User: What stands out on this target is an arginine on a helix, a long charged side chain in a site made largely of alanines and prolines. The target is an AroM family protein from an Anaerolineales bacterium, and the binder is a nanobody. Here are the sequences, each numbered sequentially from its first residue.
Target: MTQQIGALVIGQTPRPDLVDPLAALLPHVTIVQRGALAGLVPADLPDPAGAAYPLTTRLRDGQLVTVPESFLLPRLQQRLDELEAGGILTNILLCAGTFAGLGGRGTLINPFRITLAVAQSLGLQKLGLIVPIPEQAPPVAARWQAAGFATTAWAADILHQDATMLAHCQAQIQQHGLDALLLDYVGYPADAVANLRHNFPIPLLDLGDLALRATASLIVKNLATD
Starting binder: QVQLQESGGGLVQAGGSLRLSCAASGSISNVAYRGWYRQAPGKQRELVAAIYSNGSTWYANSVKGRFTISRDNAANTVYLQMNSLKPEDTAVYYCNVVLIDRDGDLTYYWGQGTQVTVSS

A model of the two together, with the target as the first chain:
Amino acid sequence: MTQQIGALVIGQTPRPDLVDPLAALLPHVTIVQRGALAGLVPADLPDPAGAAYPLTTRLRDGQLVTVPESFLLPRLQQRLDELEAGGILTNILLCAGTFAGLGGRGTLINPFRITLAVAQSLGLQKLGLIVPIPEQAPPVAARWQAAGFATTAWAADILHQDATMLAHCQAQIQQHGLDALLLDYVGYPADAVANLRHNFPIPLLDLGDLALRATASLIVKNLATD
Amino acid sequence: QVQLQESGGGLVQAGGSLRLSCAASGSISNVAYRGWYRQAPGKQRELVAAIYSNGSTWYANSVKGRFTISRDNAANTVYLQMNSLKPEDTAVYYCNVVLIDRDGDLTYYWGQGTQVTVSS
Repeated sequence: MTQQIGALVIGQTPRPDLVDPLAALLPHVTIVQRGALAGLVPADLPDPAGAAYPLTTRLRDGQLVTVPESFLLPRLQQRLDELEAGGILTNILLCAGTFAGLGGRGTLINPFRITLAVAQSLGLQKLGLIVPIPEQAPPVAARWQAAGFATTAWAADILHQDATMLAHCQAQIQQHGLDALLLDYVGYPADAVANLRHNFPIPLLDLGDLALRATASLIVKNLATD
Repeated sequence: QVQLQESGGGLVQAGGSLRLSCAASGSISNVAYRGWYRQAPGKQRELVAAIYSNGSTWYANSVKGRFTISRDNAANTVYLQMNSLKPEDTAVYYCNVVLIDRDGDLTYYWGQGTQVTVSS
């Protein structure tokens, strides 16, 4: 019996950029993808600017769209329910959003919750929060503040790490006495994260990588049928 | 359950100043931040400034050094001081309050908006 796990994306599938790193950790596991924006076109999407925490994702053609978290949550719940109804009881959310209330009868790996547990266990107190777009900085900072951390948050394009971006990160670390940097995004390439980590003497928490490794740790060959 | 009312908008010449106010009524607890957004004709609504519960602030690059967000917790009011106004600052300005619960869930409340027009 081939073990299956589910991967929830907030956009449309397939997302090999998000799923292939997990597949590399779990070469004998089938990964079933579901997307919250399946079947939608840009005209179907709500205006993100007036409502709630904005999330940026991709449609099937690669087009970037920004939608409110509140639009995504019920659609993610429907996709999770479908996965569980099909017998897939271990699922990973491939997004940094909290999506509180999202869940089912199985296990849902949530990158925010995994990273929160790690940060708490390490005794971190002062976090530098790197977000992909500026509009996310206040709500992300607030979520980590509510969890008990002192925070400073800024947007940076870690895929294009120039001297100005790196100098700004260093200035934030020094000015605020940061204990760690945290990438509030799922899907950064490993080489971009490694280059950023190389430039600074404090830990760098990658929400995406932590979630993938937690998922891989839960996959145990306990019930072989051969 | 939270009602917000903006005031202080109007017509001003370029280089001038305005101060917006946003009074909140109703129960406010567990505030994550209070913010000012704007929406210009034909454009999407954008976040301009925010003030966190601990008093620290955030500004969009387009307004840094010109706009200042502040608050008066006793009056349950936030302000946006807008200096060195430019025609491109012309928009409807909306305030919000964002509440956060112990699970990290955000709830957004919005005002009705106040028009700011900057003439050249």
What does the binder do around that arginine at the outset?

Advisor: The arginine is the target's R143. Binder I100 and L106, both in CDR3, lie against it, and the backbone of binder G104 hydrogen-bonds to it. Elsewhere, binder Y33 (CDR1) and Y52 and W58 (CDR2) cover the helix around the target's P138, while binder Y108 (CDR3) reaches the loop at A51 to Y53. All of this, structures and binding outcomes alike, comes from computation and not from experiment.

User: Take the design Y33->M/Y108->Q. Y33 rests on the target's P138 and P139, and Y108 on its A51, A52 and Y53. Would one anticipate this variant to bind the target less well than the current lead, which for now is the starting binder?

Advisor: Yes, weaker binding is predicted, so the starting binder remains the lead. Neither M33 nor Q108 is placed reliably in the model, so there are no new contacts to read. Both mutations remove an aromatic ring that lay against the target, which may be the cost, but the pair can't be divided into separate effects.

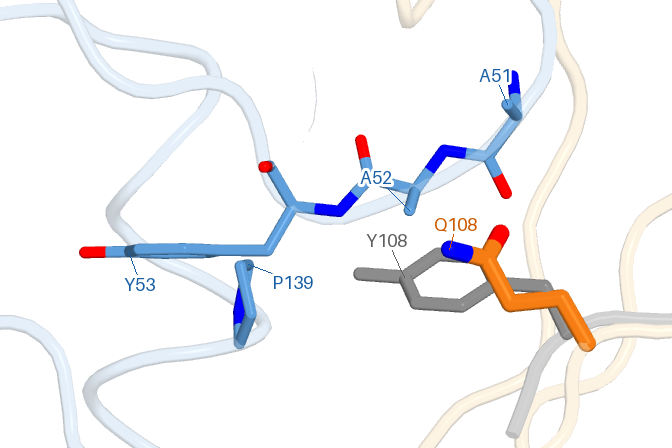
Close-up of binder Y108->Q laid onto the earlier design's pose, with the old side chain gray, the new one orange and the target's A51, A52, Y53 and P139 blue. Each close-up shows one of several predicted models, with close polar atoms joined by dashes; some don't hold up in repeat predictions, and the text doesn't count them.

User: Next is G104->Y in CDR3. The glycine has no side chain, and its backbone hydrogen-bonds to the target's R143. Will the target be bound less tightly after this mutation?

Advisor: No, it is predicted to be bound much more tightly, and G104->Y becomes the current lead. Y104 keeps the backbone hydrogen bond to R143 and adds a side chain that lies against the target's F112, L116, A146 and A147. The backbone of binder D103 also gains a hydrogen bond to the target's R113. Small contacts from binder R45 to A49 and Y108 to A51 are lost. The likely reason is that a large aromatic side chain covers apolar surface that glycine left bare.

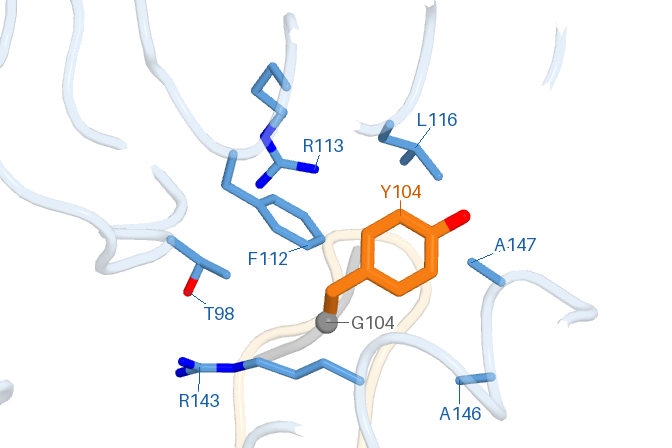
Close-up of binder G104->Y with the target's T98, F112, R113, L116, R143, A146 and A147.

User: On that lead, consider A50->H/D103->N. A50, in CDR2, touches the target's P138. D103, in CDR3, touches its A100 and hydrogen-bonds to R113 through its backbone. What's the predicted binding verdict?

Advisor: Unfavorable: much weaker binding is predicted, and the lead stays as it was. H50 still touches P138, and N103 keeps the backbone hydrogen bond but loses A100. Binder Y33 picks up the target's A142, while binder W58 loses P138. Histidine is bulkier than alanine and may crowd its neighbors, though the blame could equally lie with position 103.

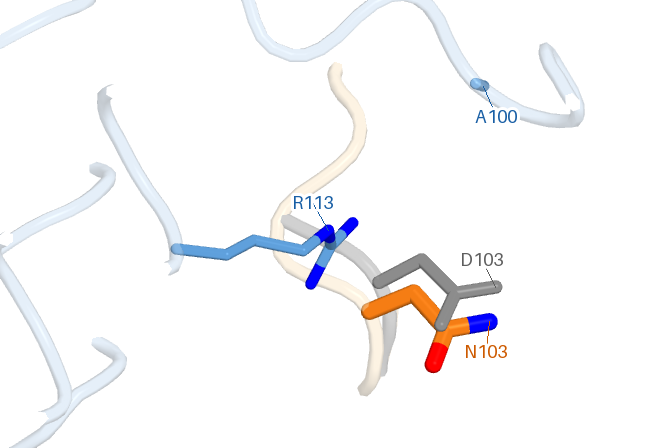
Close-up of binder D103->N with the target's A100 and R113.

User: A single mutation now: A32->V in CDR1, where the alanine only grazes the target's A142. Say we engineered it into the binder. Gain, loss, or no real change in predicted binding?

Advisor: Loss, and a large one by prediction, so the lead is unchanged. V32 actually makes fuller contact with A142, and no other contact disappears, so the contacts don't explain the result. Perhaps the extra bulk fits poorly here.

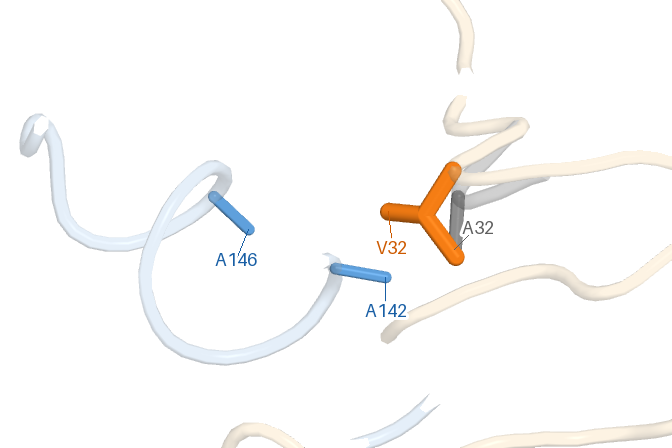
Close-up of binder A32->V with the target's A142 and A146.

User: What about Y33->K/D103->N? Y33 lies on the target's P138 and P139; D103 touches A100 and holds R113 through its backbone. True or false: this design makes the binder a weaker binder of the target.

Advisor: True, it is predicted to become much weaker, and the lead stands. Neither new residue has a dependable position in the model. Lysine puts a positive charge where an aromatic ring met two prolines, a plausible penalty, but D103->N came along and its share is unknown.

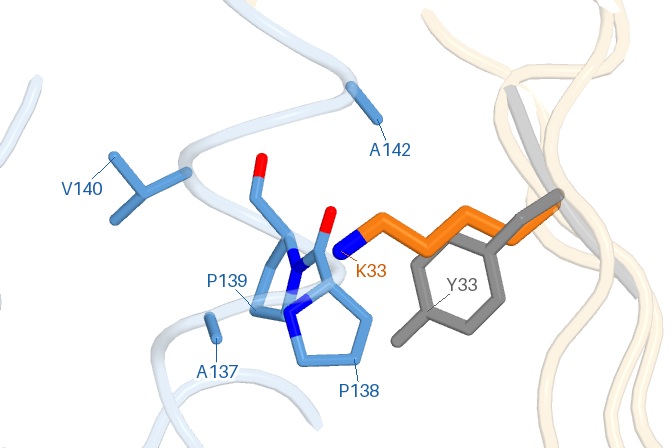
Close-up of binder Y33->K laid onto the earlier design's pose, with the target's A137, P138, P139, V140 and A142.

User: Then Y52->T/Y108->L. In the current lead, Y52 (CDR2) covers the target's P138 and A141, and Y108 (CDR3) touches A52. Does this design damage predicted binding to the target?

Advisor: It doesn't; predicted binding is about the same, and the lead is kept. T52 leaves P138 and A141 and instead hydrogen-bonds to the target's Q145. L108 touches A51 and A52. Binder Y33 gains a hydrogen bond to the backbone of A52, Y37 reaches G50, and L106 reaches A52. These new contacts may make up for the two lost aromatic rings.

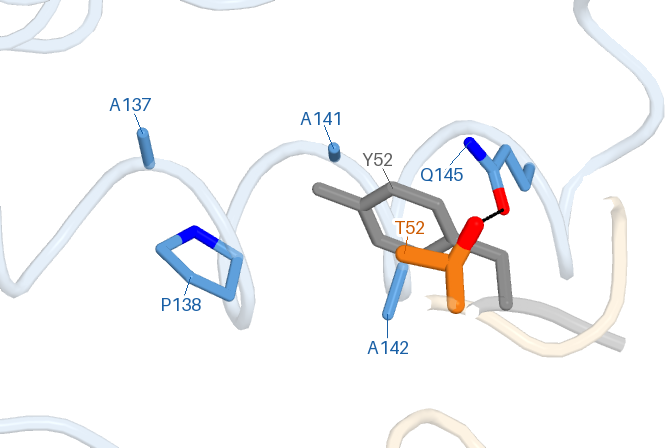
Close-up of binder Y52->T with the target's A137, P138, A141, A142 and Q145.

User: Now Y33->H/Y104->A. Y33 sits on the target's P138 and P139. Y104 covers F112, L116, A146 and A147, with its backbone bonded to R143. Would one anticipate this variant to bind less well than the current lead?

Advisor: Yes, far weaker binding is predicted, and the lead holds. The model places neither H33 nor A104 with confidence. Alanine is too small to cover what tyrosine covered at 104, which probably contributes, but this pair can't show how much H33 matters.

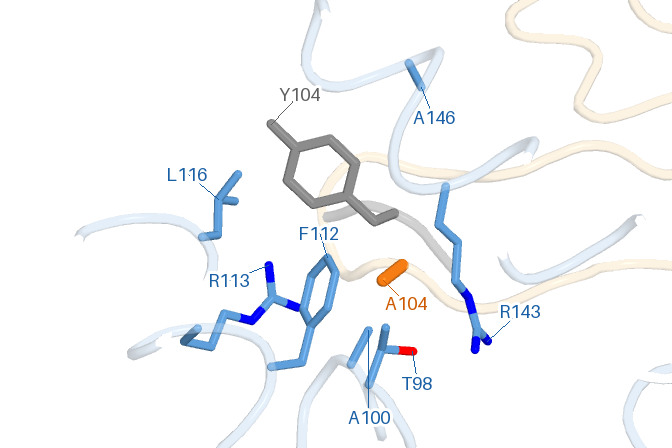
Close-up of binder Y104->A laid onto the earlier design's pose, with the target's T98, A100, F112, R113, L116, R143 and A146.

User: Y108->L comes alone this time, with Y108 touching the target's A52. Will the target be bound less tightly?

Advisor: Yes, less tightly by prediction, and the lead is unchanged. L108 still touches A52, and binder L106 now does too, so the contact list doesn't account for the drop. Losing the aromatic ring may matter. The same leucine was neutral beside Y52->T, so its cost seems to depend on what surrounds it.

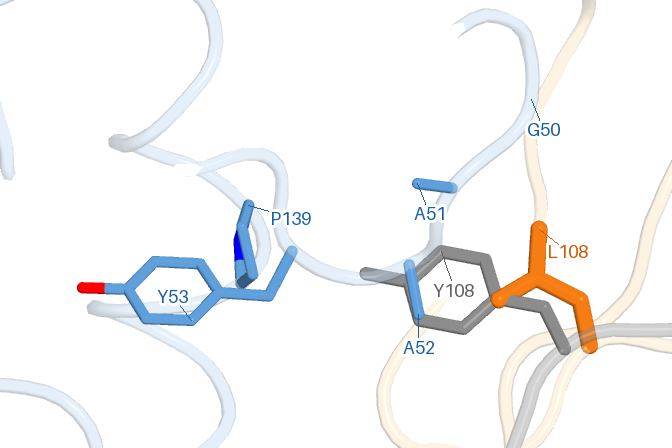
Close-up of binder Y108->L with the target's G50, A51, A52, Y53 and P139.

User: Next, Y52->D/D105->N. Y52 covers the target's P138 and A141. D105, in CDR3, touches A100 and lies close to the target's E69, which is also negative. What's the predicted verdict?

Advisor: Favorable: stronger binding is predicted, and this design becomes the current lead. D52 hydrogen-bonds to the target's Q145, while N105 only skims A100. Binder W58 gives up P134 but gains A141 and a hydrogen bond to the backbone of A153, and binder I100 gains A142. Asparagine removes the like-charge clash with E69, a reasonable explanation, though Y52->D may share the credit.

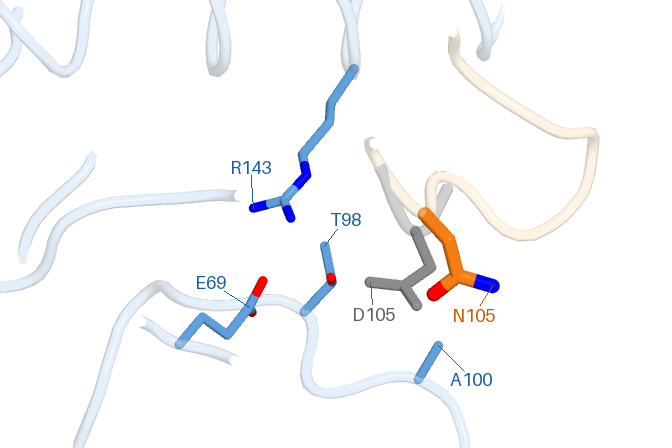
Close-up of binder D105->N with the target's E69, T98, A100 and R143.

User: From that new lead, try Y33->F/I100->Y. Y33 touches the target's P138, P139 and A142; I100, in CDR3, touches A142, R143 and A146. Gain, loss, or no real change?

Advisor: Loss, predicted to be large, so the lead remains. F33 keeps all three of its contacts. Y100 leaves R143 and hydrogen-bonds to the target's Q145, while binder D52 loses its own bond to Q145. Binder E46 also ends up near the target's E135, and that meeting of negative charges may hurt. The two mutations aren't separated.

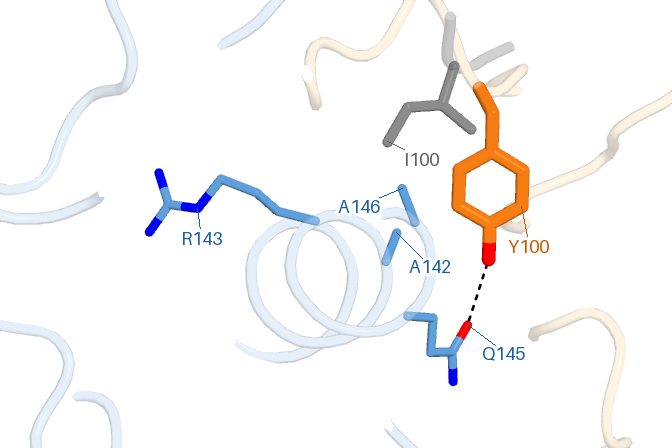
Close-up of binder I100->Y with the target's A142, R143, Q145 and A146.

User: Y104->G puts the original glycine back by itself. Y104 covers the target's F112, L116, A146 and A147 and bonds to R143 through its backbone. True or false: it makes the binder weaker.

Advisor: True, much weaker by prediction, and the lead keeps Y104. G104 does no more than brush R143 and A146, and the backbone hydrogen bond is gone. With no other mutation present, the loss belongs to this position, most likely because glycine has no side chain to cover the apolar patch.

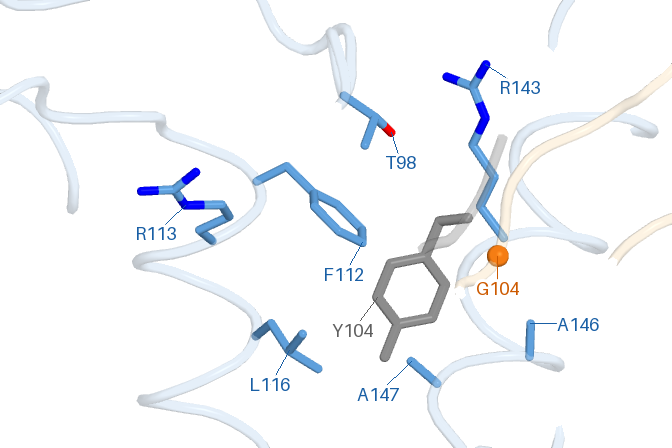
Close-up of binder Y104->G with the target's T98, F112, R113, L116, R143, A146 and A147.

User: How about N54->E/Y108->W? N54, in CDR2, just grazes the target's Q145, and Y108 touches A51 and A52. Does the design damage predicted binding?

Advisor: It doesn't; predicted binding is roughly level, and the lead is retained. E54 has no lasting contact with the target. W108 touches A52 and Y53, while binder I100 loses A142. Tryptophan is also large and aromatic, which may be why it stands in for tyrosine here.

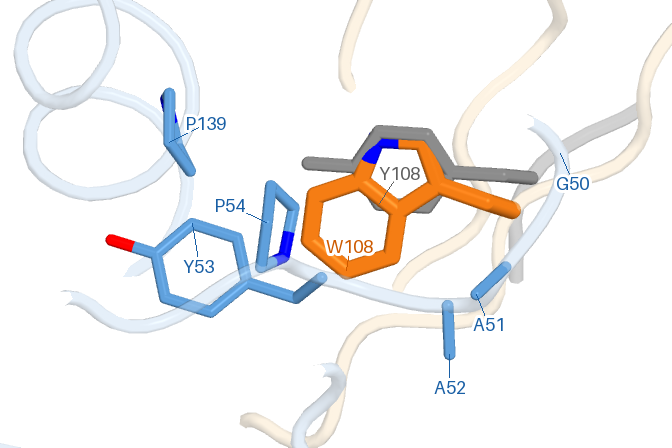
Close-up of binder Y108->W with the target's G50, A51, A52, Y53, P54 and P139.

User: Now A32->G/D52->L. A32 grazes the target's A142, and D52 hydrogen-bonds to Q145. Would one anticipate weaker binding than the current lead?

Advisor: No, better binding is predicted, and this design becomes the current lead. G32 still only grazes A142. L52 trades the bond to Q145 for contact with P138 and A141. Binder W58 shifts as well, leaving A137, A141 and the backbone of A153 for P134, E135 and a hydrogen bond to the backbone of P134. An apolar leucine suits proline and alanine, but the glycine may also contribute.

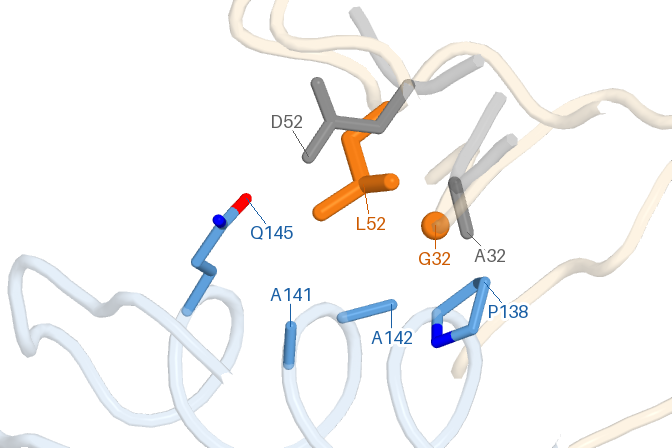
Close-up of binder A32->G/D52->L with the target's P138, A141, A142 and Q145.

User: On this lead, D103->W/Y104->R. D103 bonds to the target's R113 through its backbone. Y104 covers F112, L116, R143, A146 and A147, and its backbone bonds to R143. Will the target be bound less tightly?

Advisor: Yes, much less tightly by prediction, and the lead stays. W103 loses the bond to R113 and only skims T98 and A100. R104 keeps its backbone bond and much of its packing but loses L116 and the side-chain contact with R143. Binder I100 swaps A142 for R143. A positive charge placed near the target's arginines is a likely problem, though W103 may be just as costly.

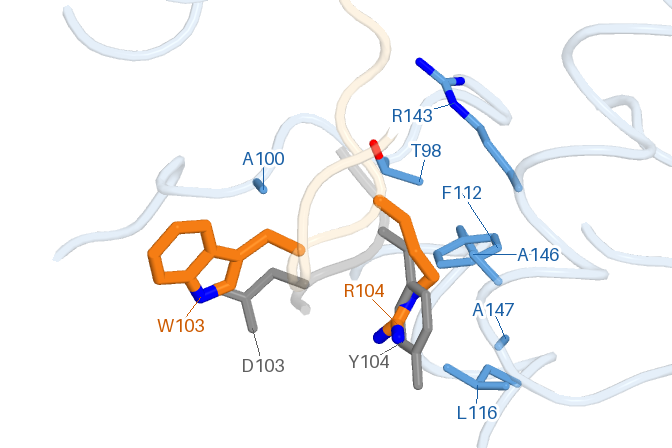
Close-up of binder D103->W/Y104->R with the target's T98, A100, F112, L116, R143, A146 and A147.

User: Y33->R/N105->Q, then. Y33 lies on the target's P138 and P139. N105 hydrogen-bonds to T98 and to the backbone of A100, and touches A100. What's the predicted verdict?

Advisor: Unfavorable: much weaker binding is predicted, and the lead is unchanged. Neither R33 nor Q105 settles into a trustworthy position in the model. Arginine brings charge to the proline surface, and glutamine is longer than asparagine; either could be at fault.

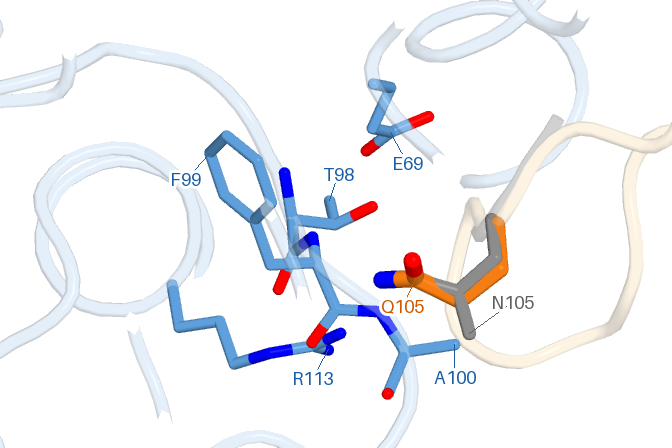
Close-up of binder N105->Q laid onto the earlier design's pose, with the target's E69, T98, F99, A100 and R113.

User: Consider W58->K/D103->L. W58, in CDR2, touches the target's P134, E135 and P138 and hydrogen-bonds to the backbone of P134. D103 holds R113 through its backbone. Gain, loss, or no real change?

Advisor: Loss, again predicted to be large, and the lead stands. K58 merely skims A137, A153 and W154. L103 keeps the backbone bond to R113, but binder L106 loses R143. Swapping a broad aromatic side chain for a thin charged one probably uncovers the prolines, yet D103->L could also contribute.

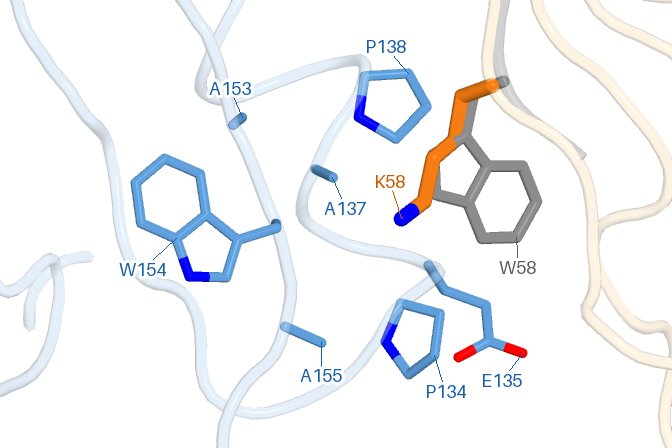
Close-up of binder W58->K with the target's P134, E135, A137, P138, A153, W154 and A155.

User: And Y33->D/I100->F? Y33 rests on the target's P138 and P139, and I100 on A142 and A146. True or false: this makes the binder weaker.

Advisor: True, much weaker by prediction, and the lead is not replaced. The model gives no dependable position for D33 or F100. A negative charge is a poor match for the prolines, which may explain part of the loss, but the contribution of F100 is unresolved.

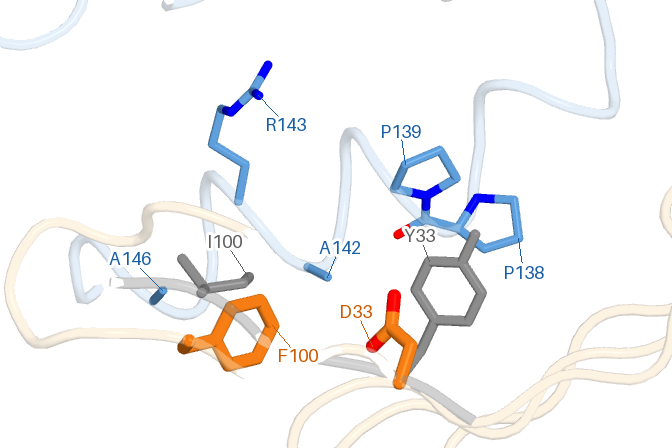
Close-up of binder Y33->D/I100->F laid onto the earlier design's pose, with the target's P138, P139, A142, R143 and A146.

User: So which design is the overall best, and how does it differ from the start?

Advisor: It is the lead from A32->G/D52->L. Relative to the start it carries A32->G, Y52->L, G104->Y and D105->N, and it is predicted to bind far better.
Final binder: QVQLQESGGGLVQAGGSLRLSCAASGSISNVGYRGWYRQAPGKQRELVAAILSNGSTWYANSVKGRFTISRDNAANTVYLQMNSLKPEDTAVYYCNVVLIDRDYNLTYYWGQGTQVTVSS

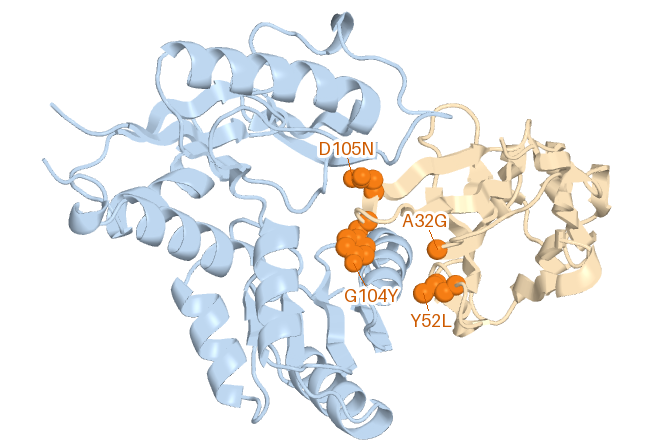
The whole final complex, with the target pale blue, the binder pale orange and the side chains that differ from the start shown as orange spheres.

User: What does this target want from a binder, then?

Advisor: The clearest lesson is at binder position 104. The predictions favor a large aromatic side chain there, over the target's F112, L116, A146 and A147 and beside R143. Tyrosine brought a large gain, and returning to glycine alone brought a large loss. Alanine and arginine also fared badly, each with a partner mutation.

Around the target's P138 and P139, the predictions favor keeping Y33 and W58. Every replacement tried at 33, whether charged, polar or apolar, came with a weaker prediction, even phenylalanine, which kept the contacts. All of them had partners, so the evidence is consistent but not isolated, and W58 was tested only once. Position 52 is more forgiving: threonine was neutral in its pair, while aspartate and then leucine arrived in improved designs. Leucine, facing P138 and A141, is the current choice.

Near the target's E69, avoid a negative charge at 105; asparagine is favored, and the longer glutamine came with a loss. Keep D103 beside R113, since asparagine, leucine and tryptophan all appeared in much weaker designs, though always in company. Keep I100 against A142 and A146, with the same caution about pairs. At 108, a large aromatic looks safest: tryptophan was tolerated in its pair, while leucine alone cost binding. Finally, keep position 32 small, because valine alone was predicted to be very costly, while glycine sits in the best design.